Side-chain replacements in a minibinder against a BFN domain

The target, a BFN domain-containing protein from Actinomycetota: MIEMKIINVQEVLPTNVPVVILQEESGNRLLPIFIGRPEATAIGLSLANQDPPRPMTHDLLATIVELLGFKVERIEITELREKTFFADIYFRGPNGVEVVSSRPSDALAIAVRTGATIYADEGVMDQASYLAEEEDTLSETQIDDFRDFLDSVNPDDFA

The starting 63-residue minibinder: SEEIYEEVYKLVLQEIQKILQEVKEIKERGEELTDEDVERILKKILKIIRDANIFLYAYEAQQ

A model of the two together, with the target as the first chain:
């Protein structure tokens, strides 16, 4: 299992499909997961430290878990099988650990609310991860070349 | 398959075209773009391309 963090939730252009992006805590691999819009909103609000006027479903779930005397210990993204990601949520209770199967979107929404550690299986990372690109500062030459392009371009050539 | 790649490519070009049209309108007003403006526009276009690649990569794994 590889420790992961949520680095972004975005609607990826041009399709505007919501994607959550996870990164290795100790590495450069990124894991993109398609998620539903309600779950993307839930994760996005929590990442932005914004509280909605009423508790959302995942807020309620976290509250109920705590009320029952359980703690969300961790989540694990365990498998990519037939184009579907699988996740497990580990709940620590009075009598040990209980494990519940979940969609990654729901597990991640719970993790951001509870501070539970996020893991991904090495096999999942091998199948579905890619290397992060280093962001470089653009050079004066690159800026000048692009200015020349902007001066000559016809937007209709892109229609 | 190839249809999704063509559709994504078309949508990317449409987004770029919108940006270039806005730049054209700025220039038609006689306004100059600073180096910072040019850099910001280039980064915006690069982000559109990177986002499309993220989508295509996720699509291949999950669709």
């Amino acid at each position: 299992m590889i420790e992961m963090k949520i680095i972004n939730v975005q609607e990826v252009l041009p399709t505007n499909v919501p994607v959550v992006i996870l990164q290795e805590e100790s590495g450069n691999r990124l894991l993109p997961i398609f998620i539903g819009r309600p779950e993307a909103t839930a994760i996005g609000l929590s990442l932005a430290n914004q509280d909605p006027p009423r508790p959302m479903t995942h807020d309620l779930l976290a509250t109920i878990v705590e009320l029952l005397g359980f703690k969300v210990e961790r989540i694990e993204i365990t498998e990519l099988r037939e184009k579907t990601f699988f996740a497990d949520i580990y709940f620590r209770g009075p009598n040990g650990v209980e494990v519940v199967s979940s969609r990654p979107s729901d597990a991640l929404a719970i993790a951001v609310r509870t501070g539970a550690t996020i893991y991904a299986d090495e096999g999942v990372m091998d199948q579905a991860s890619y290397l992060a690109e280093e962001e470089d500062t653009l050079s004066e030459t690159q800026i000048d070349d692009f200015r020349d392009f902007l001066d000559s371009v016809n937007p209709d050539d892109f229609a | 398959s190839e249809e999704i790649y063509e559709e994504v490519y078309k949508l990317v070009l449409q987004e770029i075209q919108k940006i270039l049209q806005e730049v054209k309108e700025i220039k038609e007003r006689g306004e100059e773009l600073t180096d910072e403006d040019v850099e910001r526009i280039l980064k915006k276009i690069l982000k559109i391309i990177r986002d499309a690649n993220i989508f295509l990569y996720a699509y291949e794994a999950q669709q």

The site had two parts. The binder's first helix and the start of its second met the target's C-terminal region, around L138, F146, R147 and F158. The rest of the second helix lay across the target's strands, near V12, P32 and F34. All structures and binding outcomes here came from a prediction model, not from measurement. Each mutant was compared with the reference, meaning the best design up to that point.

The first mutant, L20Y with R50E and F55Y, gave a predicted loss. Binder L20 had rested on target V153, P155 and F158, R50 had paired with target E133, and F55 had touched target V12 and F34. Charge reversal or bulkier polar rings could have hurt, but the mutant was not reliably placed.

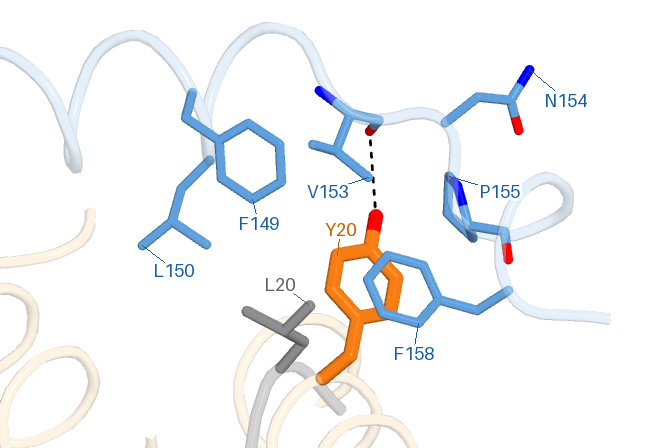
L20Y near target V153, P155 and F158, with the old side chain gray, the new one orange and target residues blue. Here and below, any dashes link polar atoms that lie close in one sampled model; only those that persist from model to model count as bonds in the text.

With L20S and L42V, predicted binding was much weaker, and the pose was uncertain. Binder L42 had packed against target L138 and F146. Shortening both leucines probably removed needed hydrophobic surface.

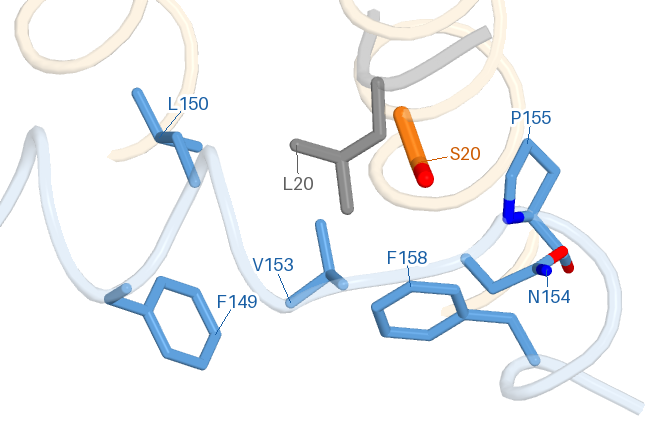
L20S beside target V153, P155 and F158.

E7R with D51S increased predicted affinity and became the reference. Binder position 7 made no lasting target contact either way. D51 had hydrogen-bonded to target Q10 and packed on V12 and L13, whereas serine only grazed them. Binder I54 reached target V12, while the R50 salt bridge and Y57's contacts with target S129 disappeared. Removing a charge from a largely nonpolar patch may have helped.

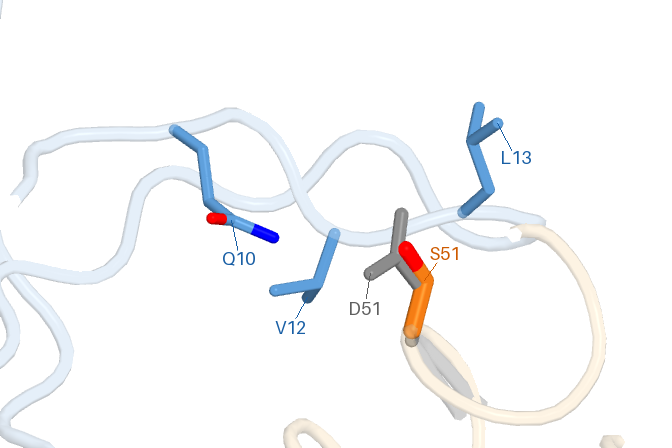
D51S beside target Q10, V12 and L13.

Q17Y with A61I left predicted binding about unchanged. Like the residues they replaced, the tyrosine lay on target P155, F158 and A159 and the isoleucine on target A128, so the added bulk found no new partners.

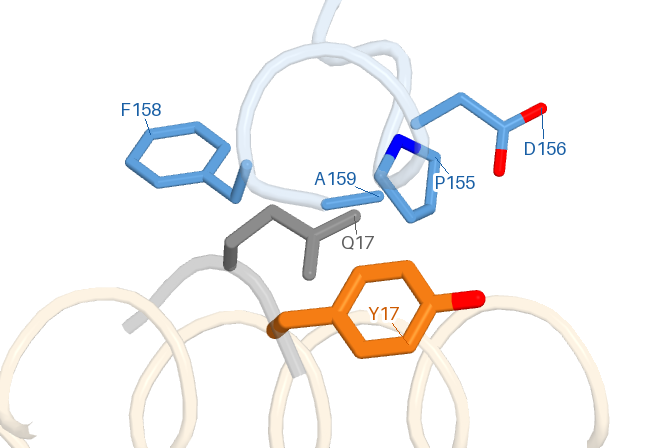
Q17Y beside target P155, F158 and A159.

L13N, Y57H and A61I together also ranked level with the reference. Binder N13 kept leucine's contact with target F158. H57 stayed on target Y130 and added P32 and a hydrogen bond to the A128 backbone, while I61 extended to target L80 and F85. These extra contacts brought no evident benefit.

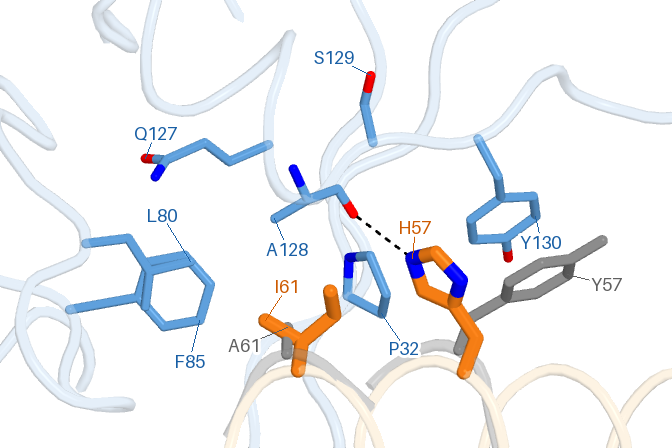
A61I and Y57H among target P32, L80, F85, A128 and Y130.

Predicted affinity decreased with Q17R and D35N. The arginine formed a salt bridge with target D156 but lost A159. The asparagine relieved a like-charge approach to target D144, yet reduced the salt bridge with target R147 to a hydrogen bond. That original ion pair may have been the more valuable one.

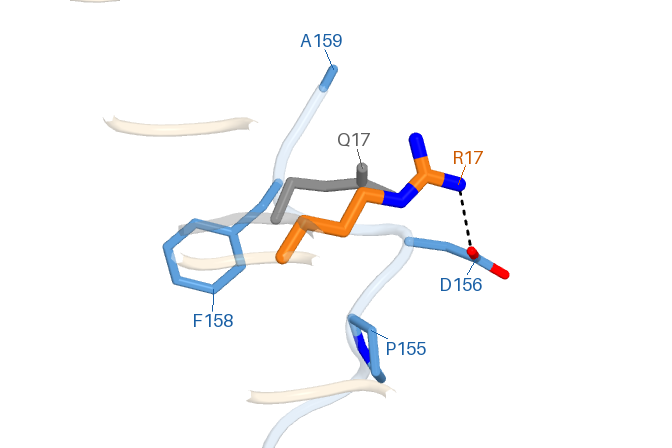
Q17R beside target P155, D156, F158 and A159.

Q21F with S51I brought a large predicted loss and no dependable pose. Binder Q21 had only brushed target P155, and S51 sat by target Q10, V12 and L13. Either larger side chain may have crowded its surroundings.

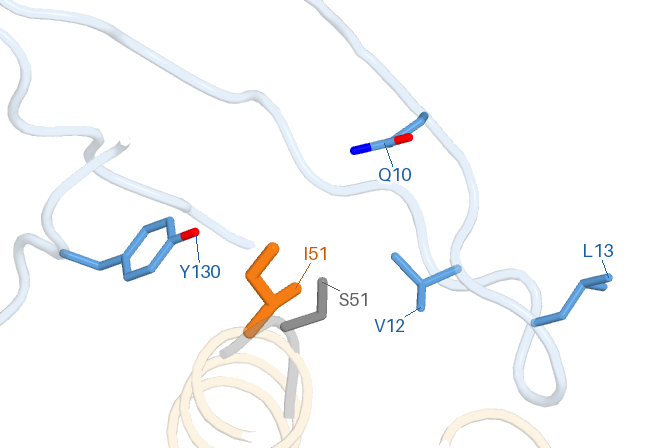
S51I near target Q10, V12 and L13.

Q21R, F55I and Q62F ranked far lower, again without a clear placement. Besides changing the peripheral position 21, they removed binder F55's ring from target V12 and F34, and the amide through which Q62 bonded to the target F34 backbone. Either loss could have mattered.

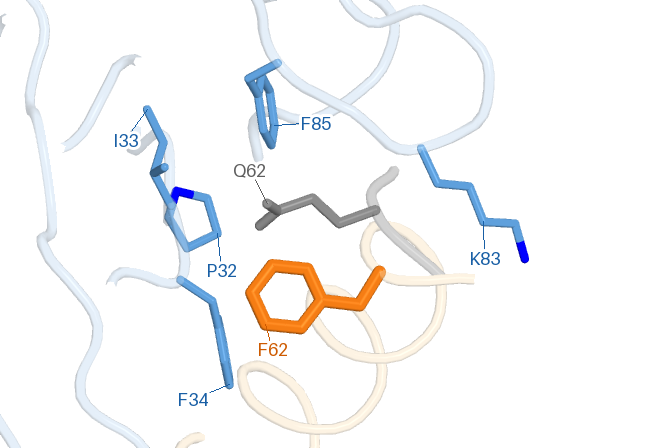
Q62F near target P32, F34, K83 and F85.

For I16P with L42I, predicted binding was far weaker and the complex unresolved. Binder I16 had touched target F158, and a mid-helix proline probably disrupted that helix. Any effect of isoleucine near target L138 and F146 could not be separated out.

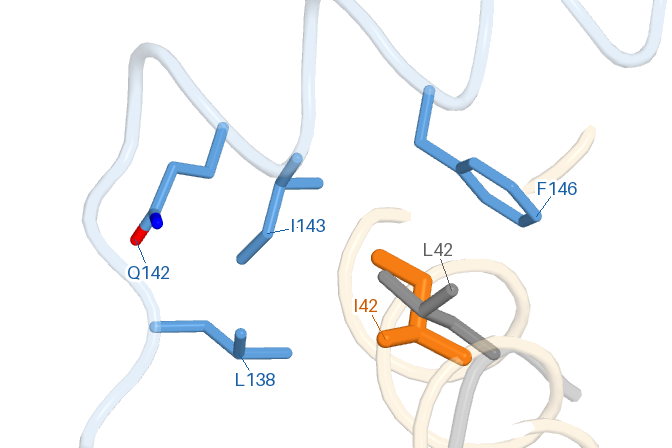
L42I beside target L138, I143 and F146.

K24E, E39Q and I41L caused a large drop in predicted affinity. The original residues had packed on target P155, I143 and F146, respectively. Glutamate might have been repelled by the acidic target tail, but with no trustworthy pose the cause stayed open.

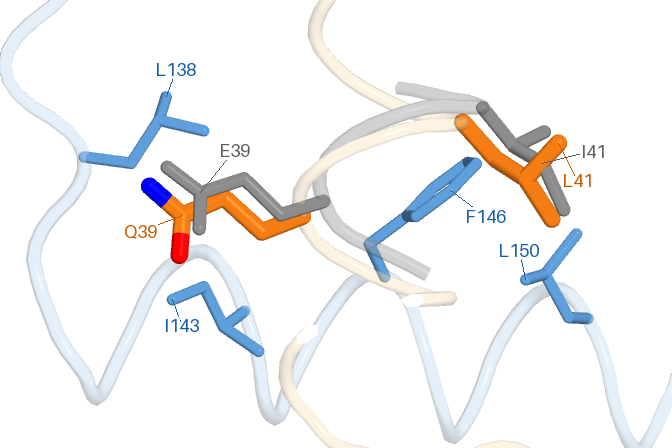
E39Q and I41L near target L138, I143, F146 and L150.

L11A, Q17Y and Q21L produced a predicted gain, and all were carried forward. Binder A11 kept target P14 and added L13, which binder E15 now also reached. Y17 retained glutamine's partners, and L21 settled against target P155. A closer fit at 11 or a nonpolar partner for that proline seemed plausible, since Q17Y had already appeared in a neutral mutant.

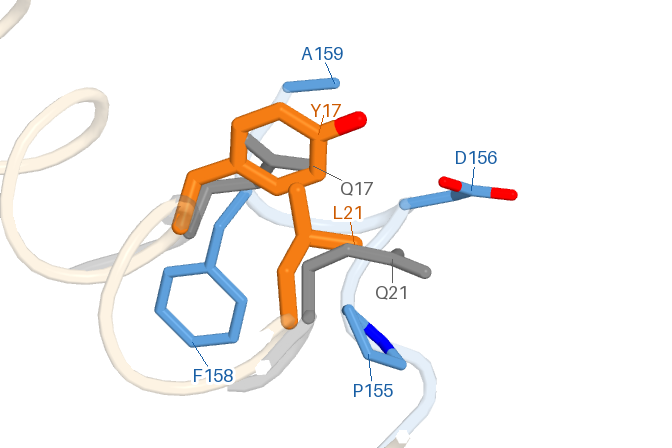
Q17Y and Q21L beside target P155, F158 and A159.

F55H with A58I ranked much lower. Histidine hydrogen-bonded to the target L13 backbone but lost phenylalanine's packing on P14, T15 and F34. Isoleucine added target V19 to alanine's P32 and F34, while binder I54 lost V19 and A61 lost target A128. The bulk at 58 may have pushed the helix off the strands.

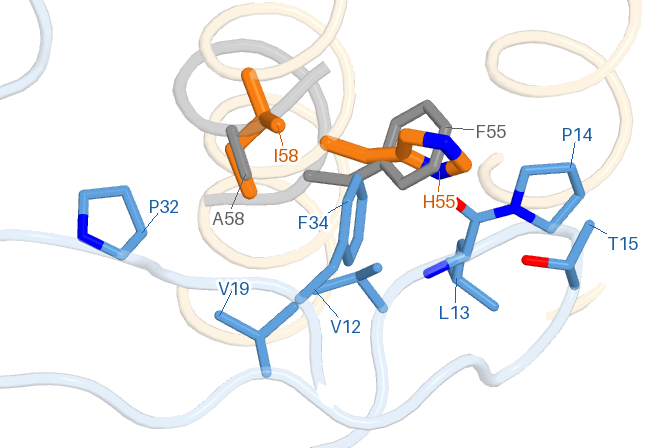
F55H and A58I among target V12, L13, P14, T15, V19, P32 and F34.

L42Y with Y57H made little difference to predicted affinity. Binder Y42 still met target L138 and F146, and H57 still met target Y130. Both rings seemed tolerated, although binder K43 lost target L138.

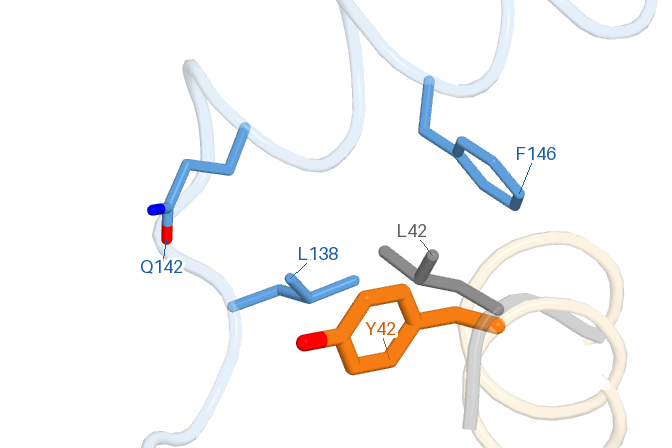
L42Y beside target L138, Q142 and F146.

With L13N, I45F and Y59W, predicted binding was stronger, and this mutant became the reference. Binder N13 stayed on target F158. F45 added target F149 to isoleucine's F146, and W59 packed on target F34, which tyrosine had only skimmed. Binder Q62 moved its hydrogen bonding from the target P32 and F34 backbone to that of K83. The larger aromatic surfaces were a likely explanation, though neither was tested alone.

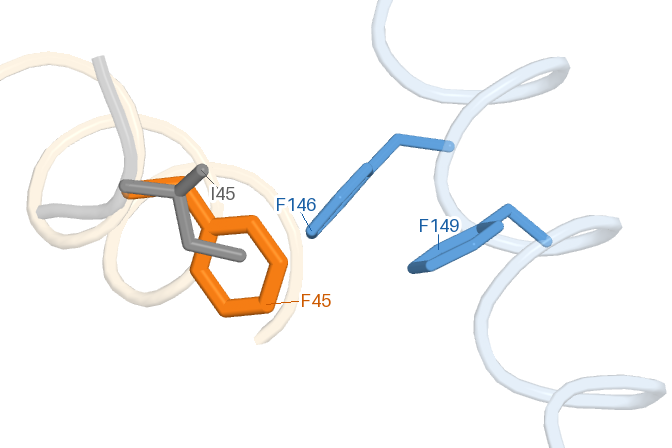
I45F beside target F146 and F149.

L42Y with A58V gave a large predicted loss. Both kept their predecessors' partners, target L138 and F146 at 42 and P32 and F34 at 58, but binder W59 came off target F34. The earlier tolerance of L42Y cast suspicion on valine, although tyrosine now also had binder F45 as a neighbor.

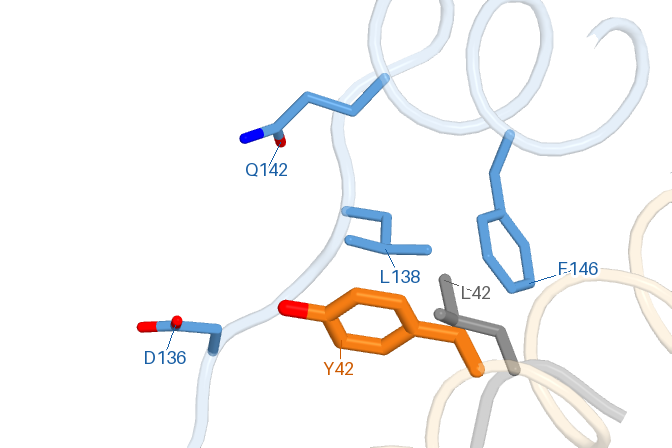
L42Y near target D136, L138, Q142 and F146.

L42I, Y57L and A58P ranked far lower and yielded no credible pose. Proline probably distorted the helix where binder A58 had met target P32 and F34, obscuring the effects of isoleucine near target F146 and leucine near target Y130.

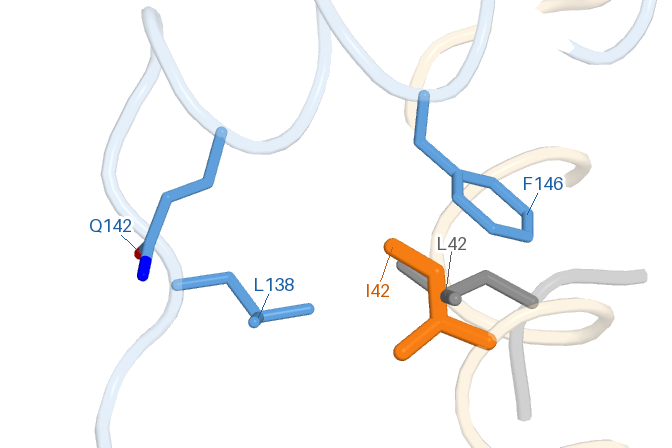
L42I near target L138, Q142 and F146.

The best design carried E7R, L11A, L13N, Q17Y, Q21L, I45F, D51S and Y59W. It ranked far higher than the start, with a confidently predicted interface.

Its sequence: SEEIYERVYKAVNQEIYKILLEVKEIKERGEELTDEDVERILKKFLKIIRSANIFLYAWEAQQ

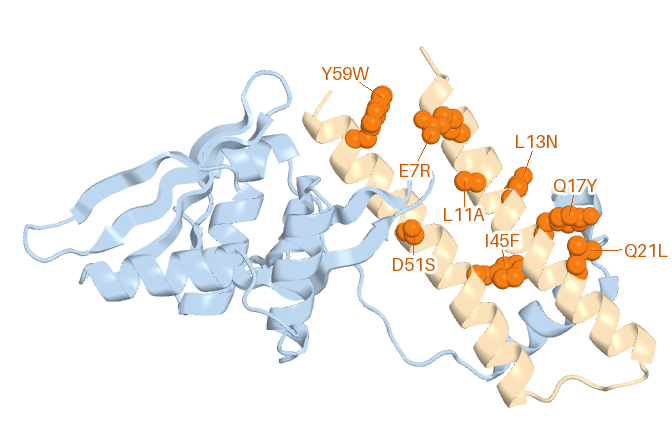
The final complex, with the target pale blue, the binder pale orange and side chains that differ from the start as orange spheres.

Overall, the predictions favored hydrophobic coverage of both parts of the site. Binder I16, Y17 and L20 covered the target's tail around F158, while V38, I41, L42 and F45 surrounded target F146, with D35 pairing with target R147 at the edge. On the strands, the favored pattern was aromatic F55 and W59 against target F34, small residues at binder 51 and 58, and a hydrogen-bonding Q62. Binder positions 57 and 61 allowed some variation.

Replacements to avoid, with the caveat that all were tested in combination, were helical prolines, anything larger than alanine at 58, valine or isoleucine at 42, and giving up L20, D35 or F55.